# Tuning a nanobody against a YtkA-like domain

The starting design is a nanobody modelled against a YtkA-like domain-containing protein from Bacillales. Its third binding loop, CDR3, lies along the target's strands, with CDR2 and part of the framework resting nearby.

Target sequence: MLTLQLLQGQQNKQLFHFWGGTPEKTEQLFTKQVKVIGTSKGNGKTVTAFESSISVPNEEIVKPPHHYAESVGYLILPSKGIWKLDVYIEDKLFGSIIVDVQEK

Starting nanobody: QVQLVESGGGLVQAGGSLRLSCAASESFFNIVEMGWFRQAPGPEREFVATIHVSNGRTYYRNSVKGRFTISRDNAKNTVYLQMNNMKPEDTAVYYCAALVRLTGSPINRKYYWGQGTQVTVSS

Structure prediction before any mutation:
């Protein structure tokens, strides 16, 4: 699940949590690369909004056996408005969300 | 760019012990986490253990808990995997991995890999 408060042009620190259905399947995500491609509904422009690796979560947030895998980095979208975010793991589409980027 | 050099692999009898080492070419200052993954014949590398470099917290694959211990020596930029009570199913190429902060993006991270070291457990 993605929790966002996005301001245009800002380096928004974003933490993604991934759950593979079982702890074993979640562990299979460790070390894989996440890339988020944003597409503006307003003008169709695409950007690479986020790129980082999936790792073992910072322990203080998540306790076993409900392991999540995490990816942390800056999420950056250059303009306000509605964006489609396509989330790729190792170049395979994992999911998509729609976000409304706010003016600063 | 970080380079990782594994050592300590080899042949061991079932029930025996082996200790792997992984030295990083870069100071642990830029390394968030180091760990071990293994690959038997098949397409997927399997998570074994990780350690957070700054605070020493460890995570283990369930099947190795109580038998394997990951540790670090920050002064030597090195992590170790102590493998006790080894079983034939532990046979694999063991890869050291490091999660490193990217230059110019201090929270974005990328994994770097060693070349791997063979561990074979005979009956």

Numbering runs sequentially along each chain, not by an antibody scheme. In CDR3, Asn108 and Arg109 hydrogen-bond to the target's Glu51–Ser53 stretch. Framework residues Phe37, Phe47 and Trp113 together cover target Glu27, Phe30 and Thr31, while CDR2 meets target Val56 and Glu60.

Nothing here is measured in a lab: every structure and outcome is a computed prediction.

## 1. Tyr111Leu

Can you assess whether Tyr111Leu, in CDR3, makes a better or a worse binder? The prediction is a far worse one. Tyr111 lies against target Thr31, Ser53 and Ser55, whereas the leucine variant cannot be placed reliably. A broad ring probably covers these small residues better than a branched chain.

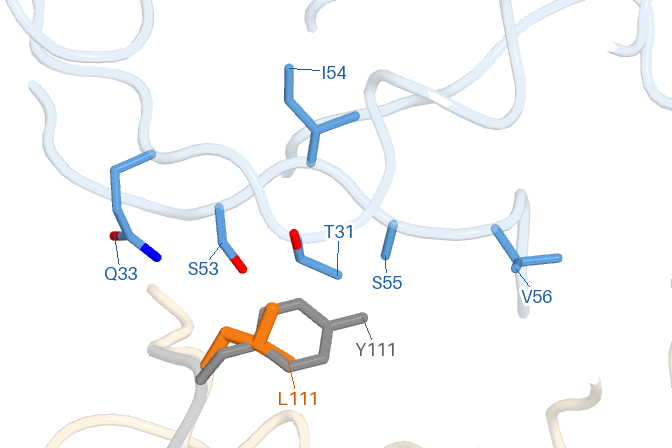
Tyr111Leu beside target Thr31, Ser53 and Ser55, with the old side chain gray, the new one orange and target residues blue. In every panel, a dashed line is a polar contact in that particular model; only those that persist from model to model count as bonds in the text.

## 2. Tyr111Asp

Is it fair to say that Tyr111Asp outperforms the working design, still the starting sequence? No, it is predicted to fall far short. Again no dependable pose emerges, plausibly because aspartate removes the ring and brings a charge that is costly to bury.

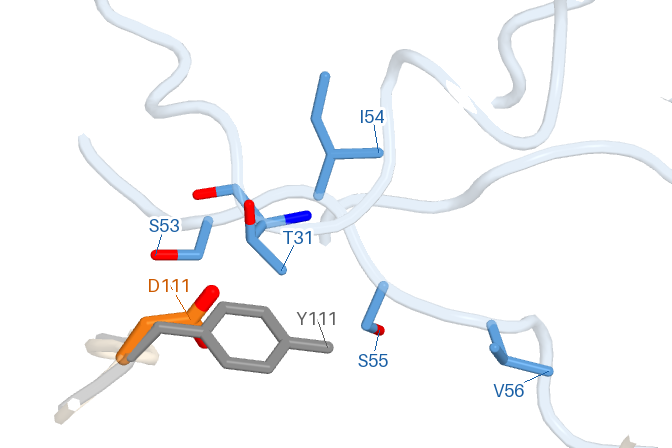
Tyr111Asp laid onto the earlier pose, near target Thr31, Ser53 and Ser55.

## 3. Ile107Val

Could you check whether Ile107Val, in CDR3, gives the target a stronger partner? The modelled partner is about equivalent. Valine touches target Lys13, Gly73 and Tyr74 just as isoleucine does, so the extra carbon seems dispensable. Ties are not carried forward, and Ile107 stays.

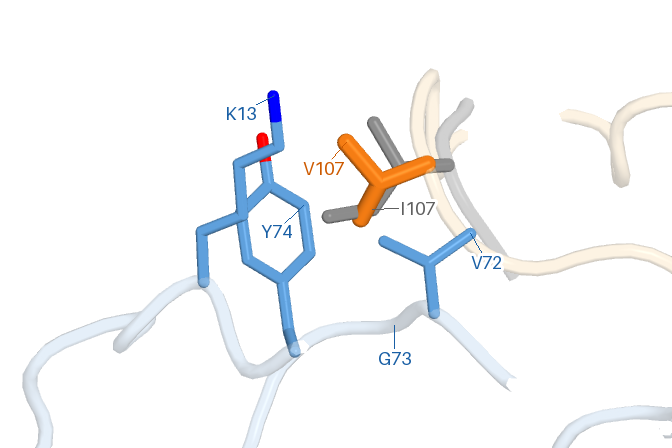
Ile107Val with target Lys13, Gly73 and Tyr74.

## 4. Leu99Trp and Asn108Lys

Do Leu99Trp and Asn108Lys, both in CDR3, make a better or a worse binder? A far worse one is predicted, with no trustworthy pose. Leu99 only grazes target Ser53 and Ser55, but Asn108 hydrogen-bonds to the backbone of target Glu51 and Tyr74. Losing that amide could be responsible, as could crowding by tryptophan.

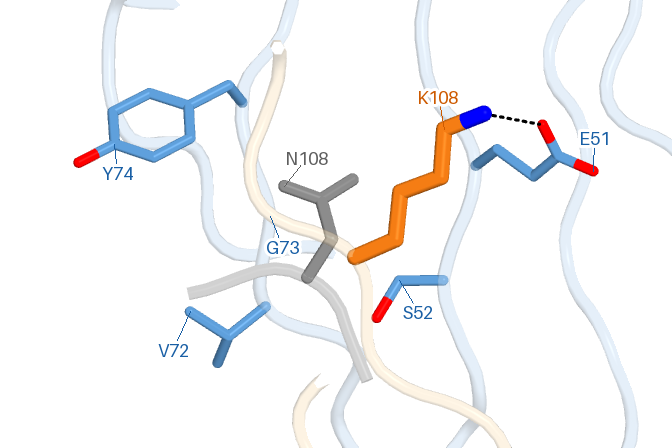
Asn108Lys among target Glu51, Gly73 and Tyr74.

## 5. Tyr59Lys

Would you say that Tyr59Lys, in CDR2, outperforms the working design? Its computed performance is on par. Lysine keeps tyrosine's contact with target Val56 and adds the neighbouring Pro57 and Asn58. Elsewhere, contacts come and go, including a loss between binder Phe37 and target Phe30, so the changes may cancel.

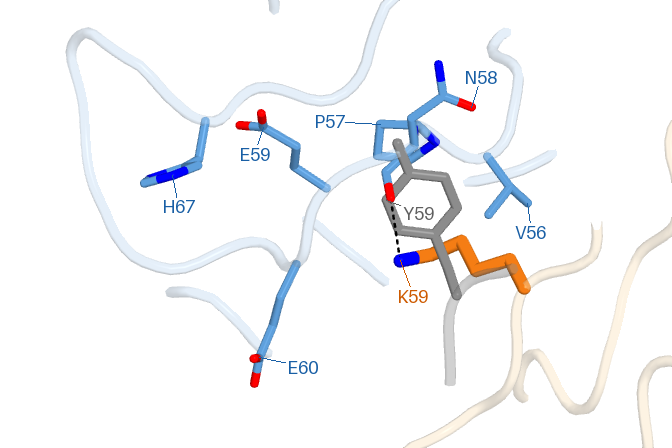
Tyr59Lys beside target Val56, Pro57 and Asn58.

## 6. Pro106Tyr

Does Pro106Tyr, in CDR3, offer the target a stronger partner? No, an equivalent one is expected. Proline rests on target Tyr74, while the larger tyrosine only brushes it, suggesting that this contact matters little.

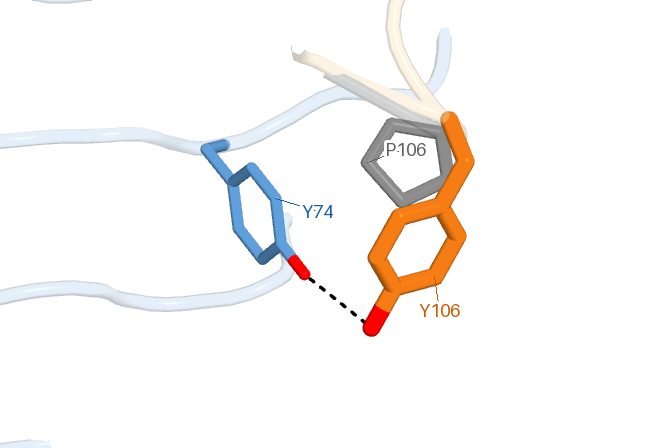
Pro106Tyr next to target Tyr74.

## 7. Lys110Leu

Is the binder better or worse with Lys110Leu in CDR3? It is predicted to be far worse, and its placement becomes uncertain. Lys110 hardly reaches target Ser53, so direct contacts do not explain the drop.

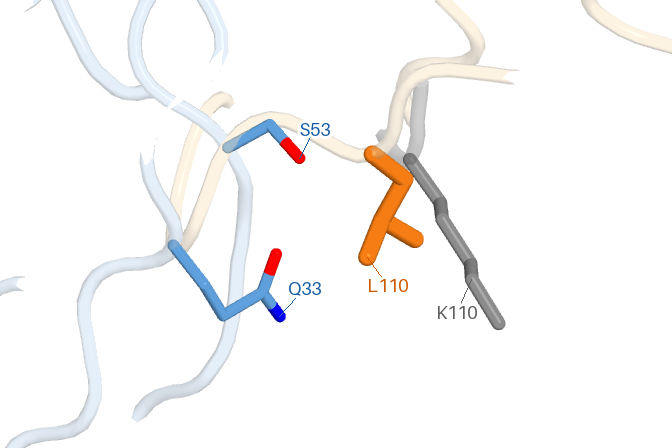
Lys110Leu overlaid on the earlier pose, near target Gln33 and Ser53.

## 8. Asn108Thr

Is it correct that Asn108Thr outperforms the working design? No, it underperforms in the prediction. Threonine leans on target Ser52 but lacks asparagine's hydrogen bonds to the backbone of target Glu51 and Tyr74, perhaps being too short to bridge them. A new salt bridge from binder Arg109 to target Glu70 apparently cannot compensate.

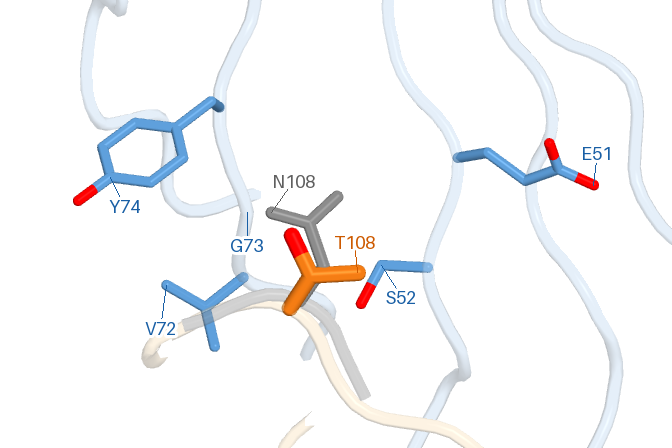
Asn108Thr with target Glu51, Ser52 and Tyr74.

## 9. Ser105Ala and Tyr111Trp

Can you tell whether Ser105Ala with Tyr111Trp, both in CDR3, yields a stronger partner? The computed result is about the same. Alanine sits more closely on target Tyr74 than serine does. Tryptophan preserves tyrosine's packing, and position 111 gains hydrogen bonds to target Ser53 and Ile54, but binder Arg57 loses its salt bridge to target Glu60. Another aromatic ring appears acceptable here.

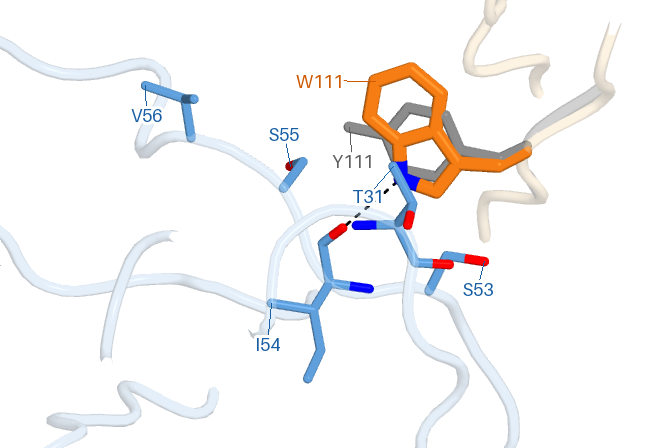
Tyr111Trp against target Thr31, Ser53, Ile54 and Ser55.

## 10. Arg101Thr

Does Arg101Thr, in CDR3, make a better or a worse binder? A better one is predicted, and it becomes the working design. Neither residue touches the target steadily, so the effect is probably indirect. Binder Ile107 leaves target Lys13, Gly73 and Tyr74 for Glu51, and binder Asn108 pairs backbone to backbone with that same glutamate. In CDR2, His52 gains a hydrogen bond to the backbone of target Val56.

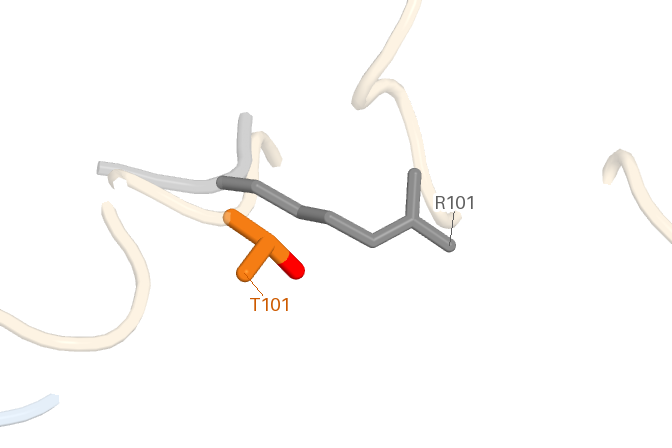
Arg101Thr, with no target residue near enough to draw.

## 11. Tyr59Gly and Pro106Trp

Do Tyr59Gly and Pro106Trp together outperform the new working design? No, they are predicted to underperform. By now Tyr59 hydrogen-bonds to target Glu27 and covers target Phe30 and Val56, all of which glycine gives up. Binder His52 also loses its new bond. Trp106 reaches target Thr48 and Ile76, whereas proline skims Glu51, but this seems too little in return.

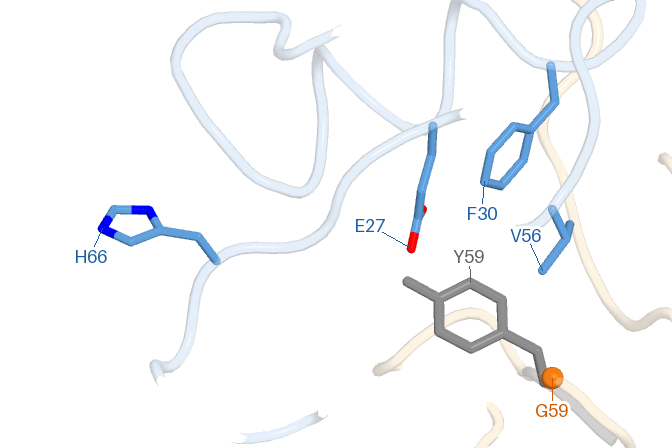
Tyr59Gly near target Glu27, Phe30 and Val56.

## 12. Glu33Gln and Met34Ile

Could you judge whether Glu33Gln with Met34Ile, in CDR1, gives a stronger partner? Yes, it is modelled as stronger, and both are kept. Glu33 scarcely meets the target, while Gln33 hydrogen-bonds to the backbone of target Val56, plausibly because an amide can donate where a carboxylate cannot. Binder Tyr59 trades target Phe30 for bonds to the backbone of target Pro57 and Glu59. Position 34 makes no lasting contact either way, though it may help indirectly.

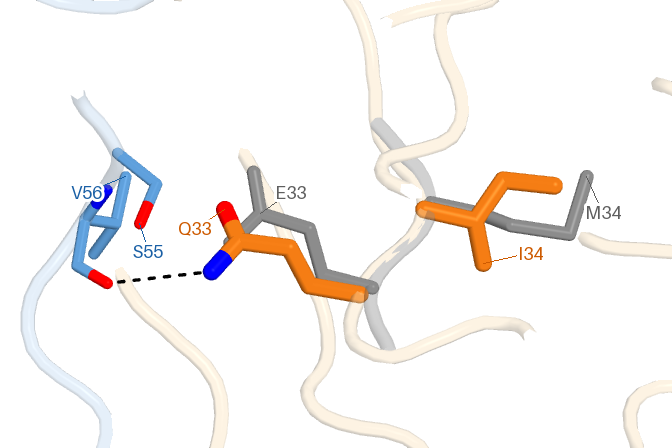
Glu33Gln and Met34Ile with target Ser55 and Val56.

## 13. Phe29Ser and Arg109Glu

Would Phe29Ser in CDR1 with Arg109Glu in CDR3 make the binder better or worse? Better, by prediction, so both carry forward. Position 29 has no steady target contact before or after. Glu109 gives up arginine's packing on target Val72, but its backbone still bonds to target Ser52 and Ser53. In CDR2, Ser54 gains a hydrogen bond to target Asn58, and Arg57 a salt bridge to target Glu59. Neither substitution can take sole credit.

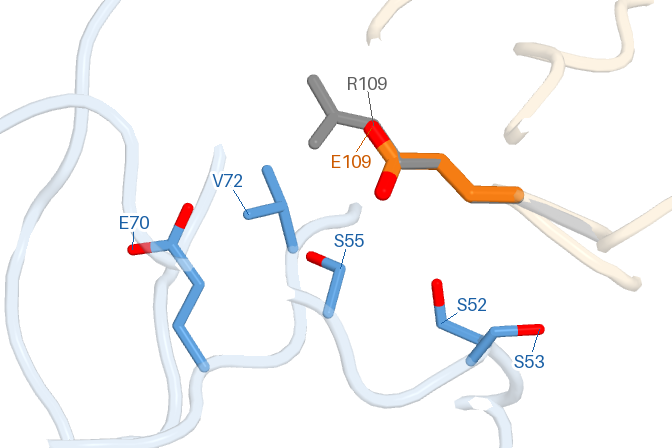
Arg109Glu beside target Ser52, Ser53 and Val72.

## 14. Pro106Leu and Glu109Arg

Is it true that Pro106Leu with Glu109Arg outperforms the working design? No, its computed performance is worse. Leucine, like proline, only skims target Glu51. Arginine regains target Val72, yet the two recent CDR2 links vanish. This hints that glutamate suits position 109, though the leucine clouds the comparison.

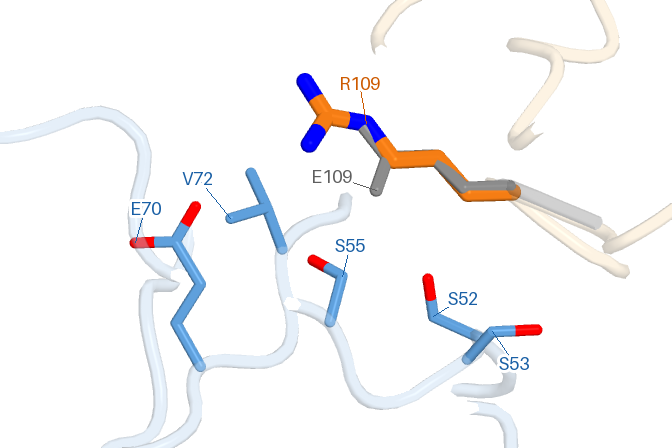
Glu109Arg beside target Ser52, Ser53 and Val72.

## 15. Asn108Tyr and Lys110Ser

Might Asn108Tyr with Lys110Ser give the target a stronger partner? No, a far weaker one is expected. The pose shifts, neither new residue holds the target, and the Asn108 hydrogen bonds disappear along with those same CDR2 links. Both positions have looked sensitive before, so either could be responsible.

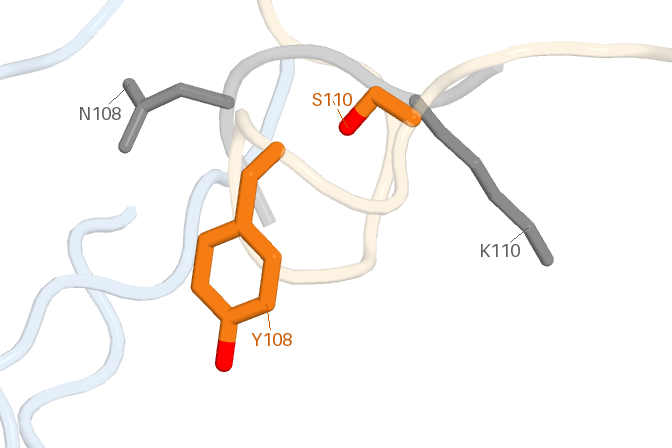
Asn108Tyr and Lys110Ser, with the old binder laid onto the new pose and no target residue within drawing range.

## 16. Asn55Ser

Does Asn55Ser, in CDR2, make a better or a worse binder? Neither, as the prediction stays comparable, and Asn55 remains. The shorter serine loses the hydrogen bond to target Asn58, as does binder Ser54, suggesting that these bonds contribute little.

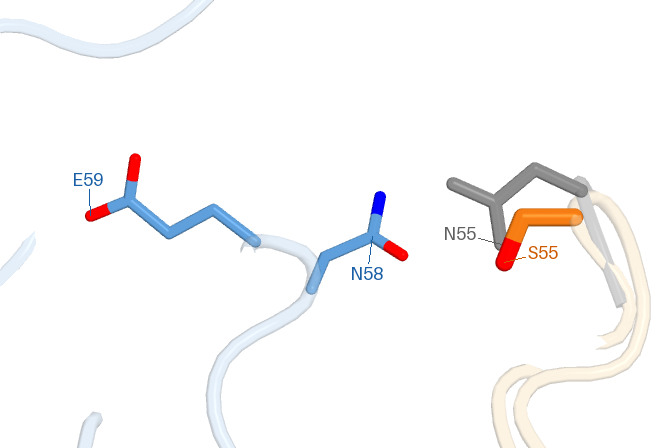
Asn55Ser near target Asn58 and Glu59.

## 17. Glu109Asp and Lys110Thr

Would you expect Glu109Asp with Lys110Thr to outperform the working design? It is predicted to underperform. Asp109 keeps the backbone bonds to target Ser52 and Ser53, and position 110 stays marginal, so local contacts offer no explanation. Binder Tyr111 does lose target Ser55, and binder Ser54 loses target Asn58, perhaps reflecting an altered loop shape.

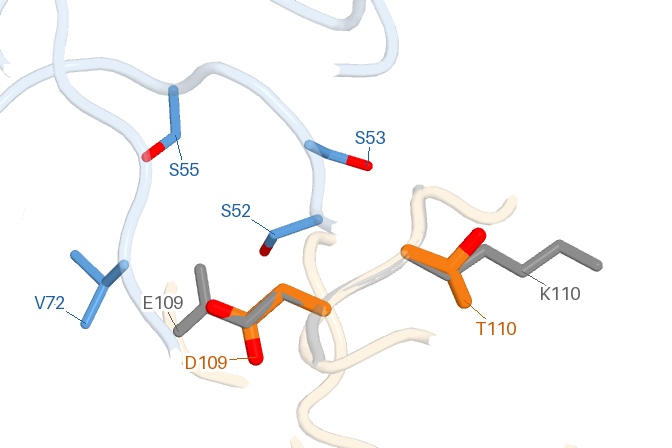
Glu109Asp and Lys110Thr along target Ser52, Ser53 and Ser55.

## 18. Arg57Ser and Asn108Ser

Can you work out whether Arg57Ser with Asn108Ser makes a stronger partner? The modelled partner is weaker. Ser57 exchanges the salt bridge to target Glu59 for a hydrogen bond to target Asn58. Ser108 still bonds to target Tyr74, but its short side chain misses the backbone of target Glu51. Either loss could matter.

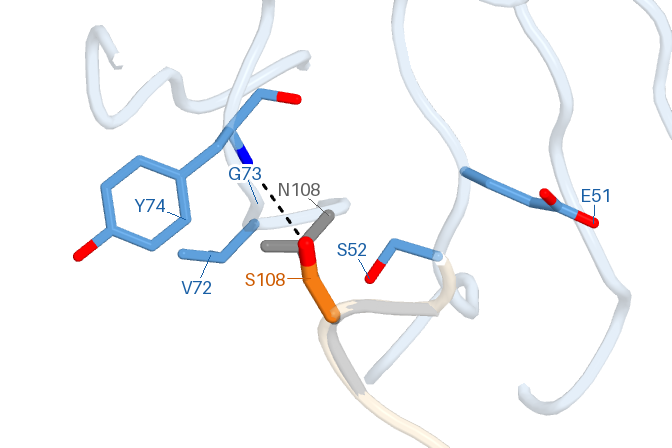
Asn108Ser among target Glu51, Gly73 and Tyr74.

## 19. Thr101Asp and Tyr111Thr

Do Thr101Asp and Tyr111Thr make a better or a worse binder? A worse one is predicted. Asp101 turns a faint contact with target Lys13 into a salt bridge. Thr111 keeps target Thr31 and hydrogen-bonds to target Ser53, but no longer packs across the two serines, and binder Arg57 loses its salt bridge. The missing ring is a likely cause, though it is not isolated here.

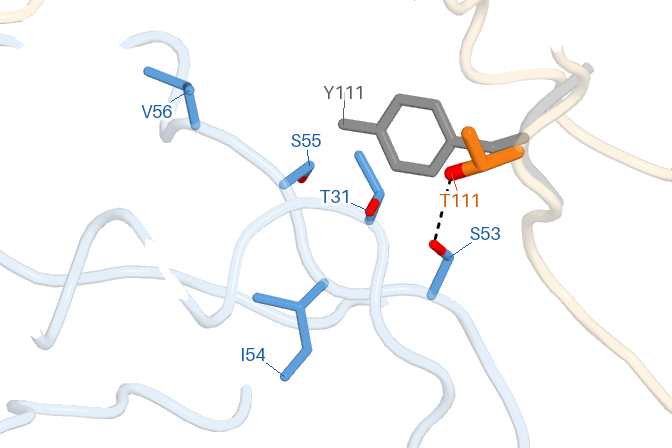
Tyr111Thr against target Thr31, Ser53 and Ser55.

## What this target wants

The best design comes from trial 13 and carries Phe29Ser, Glu33Gln, Met34Ile, Arg101Thr and Arg109Glu. It is predicted to be far better than the start, with a confidently modelled interface.

Final nanobody: QVQLVESGGGLVQAGGSLRLSCAASESFSNIVQIGWFRQAPGPEREFVATIHVSNGRTYYRNSVKGRFTISRDNAKNTVYLQMNNMKPEDTAVYYCAALVTLTGSPINEKYYWGQGTQVTVSS

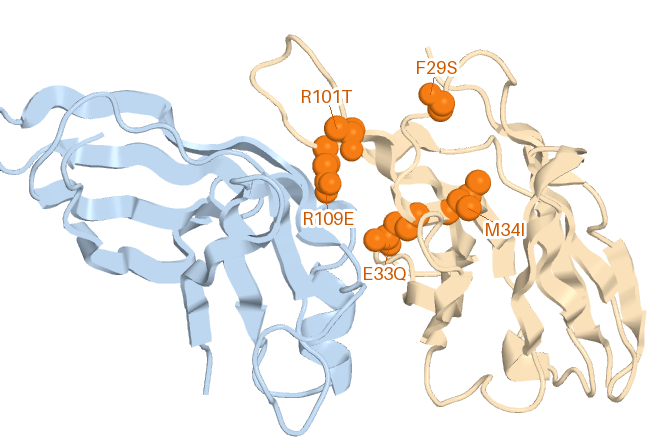
The final complex, with the target pale blue, the binder pale orange and side chains that differ from the start as orange spheres.

The predictions favor a CDR3 whose backbone pairs with the target strand at Glu51–Ser53. They prefer asparagine at binder position 108, bridging the backbone of target Glu51 and Tyr74, and an aromatic ring at 111, covering target Thr31, Ser53 and Ser55. Framework Phe37, Phe47 and Trp113 add packing, although no trial varies them.

Along the target's Val56–Glu59 loop, the favored design offers hydrogen-bonding Gln33 and His52, a positive Arg57, and a side chain at 59 long enough to pack. Binder Thr101 seems to help indirectly, while support for Gln33 and Glu109 comes only from paired substitutions.

Binder positions 55, 106 and 107 tolerate some change. The predictions discourage replacing Asn108, removing the ring at 111 or disturbing Lys110, however slight that lysine's contact looks.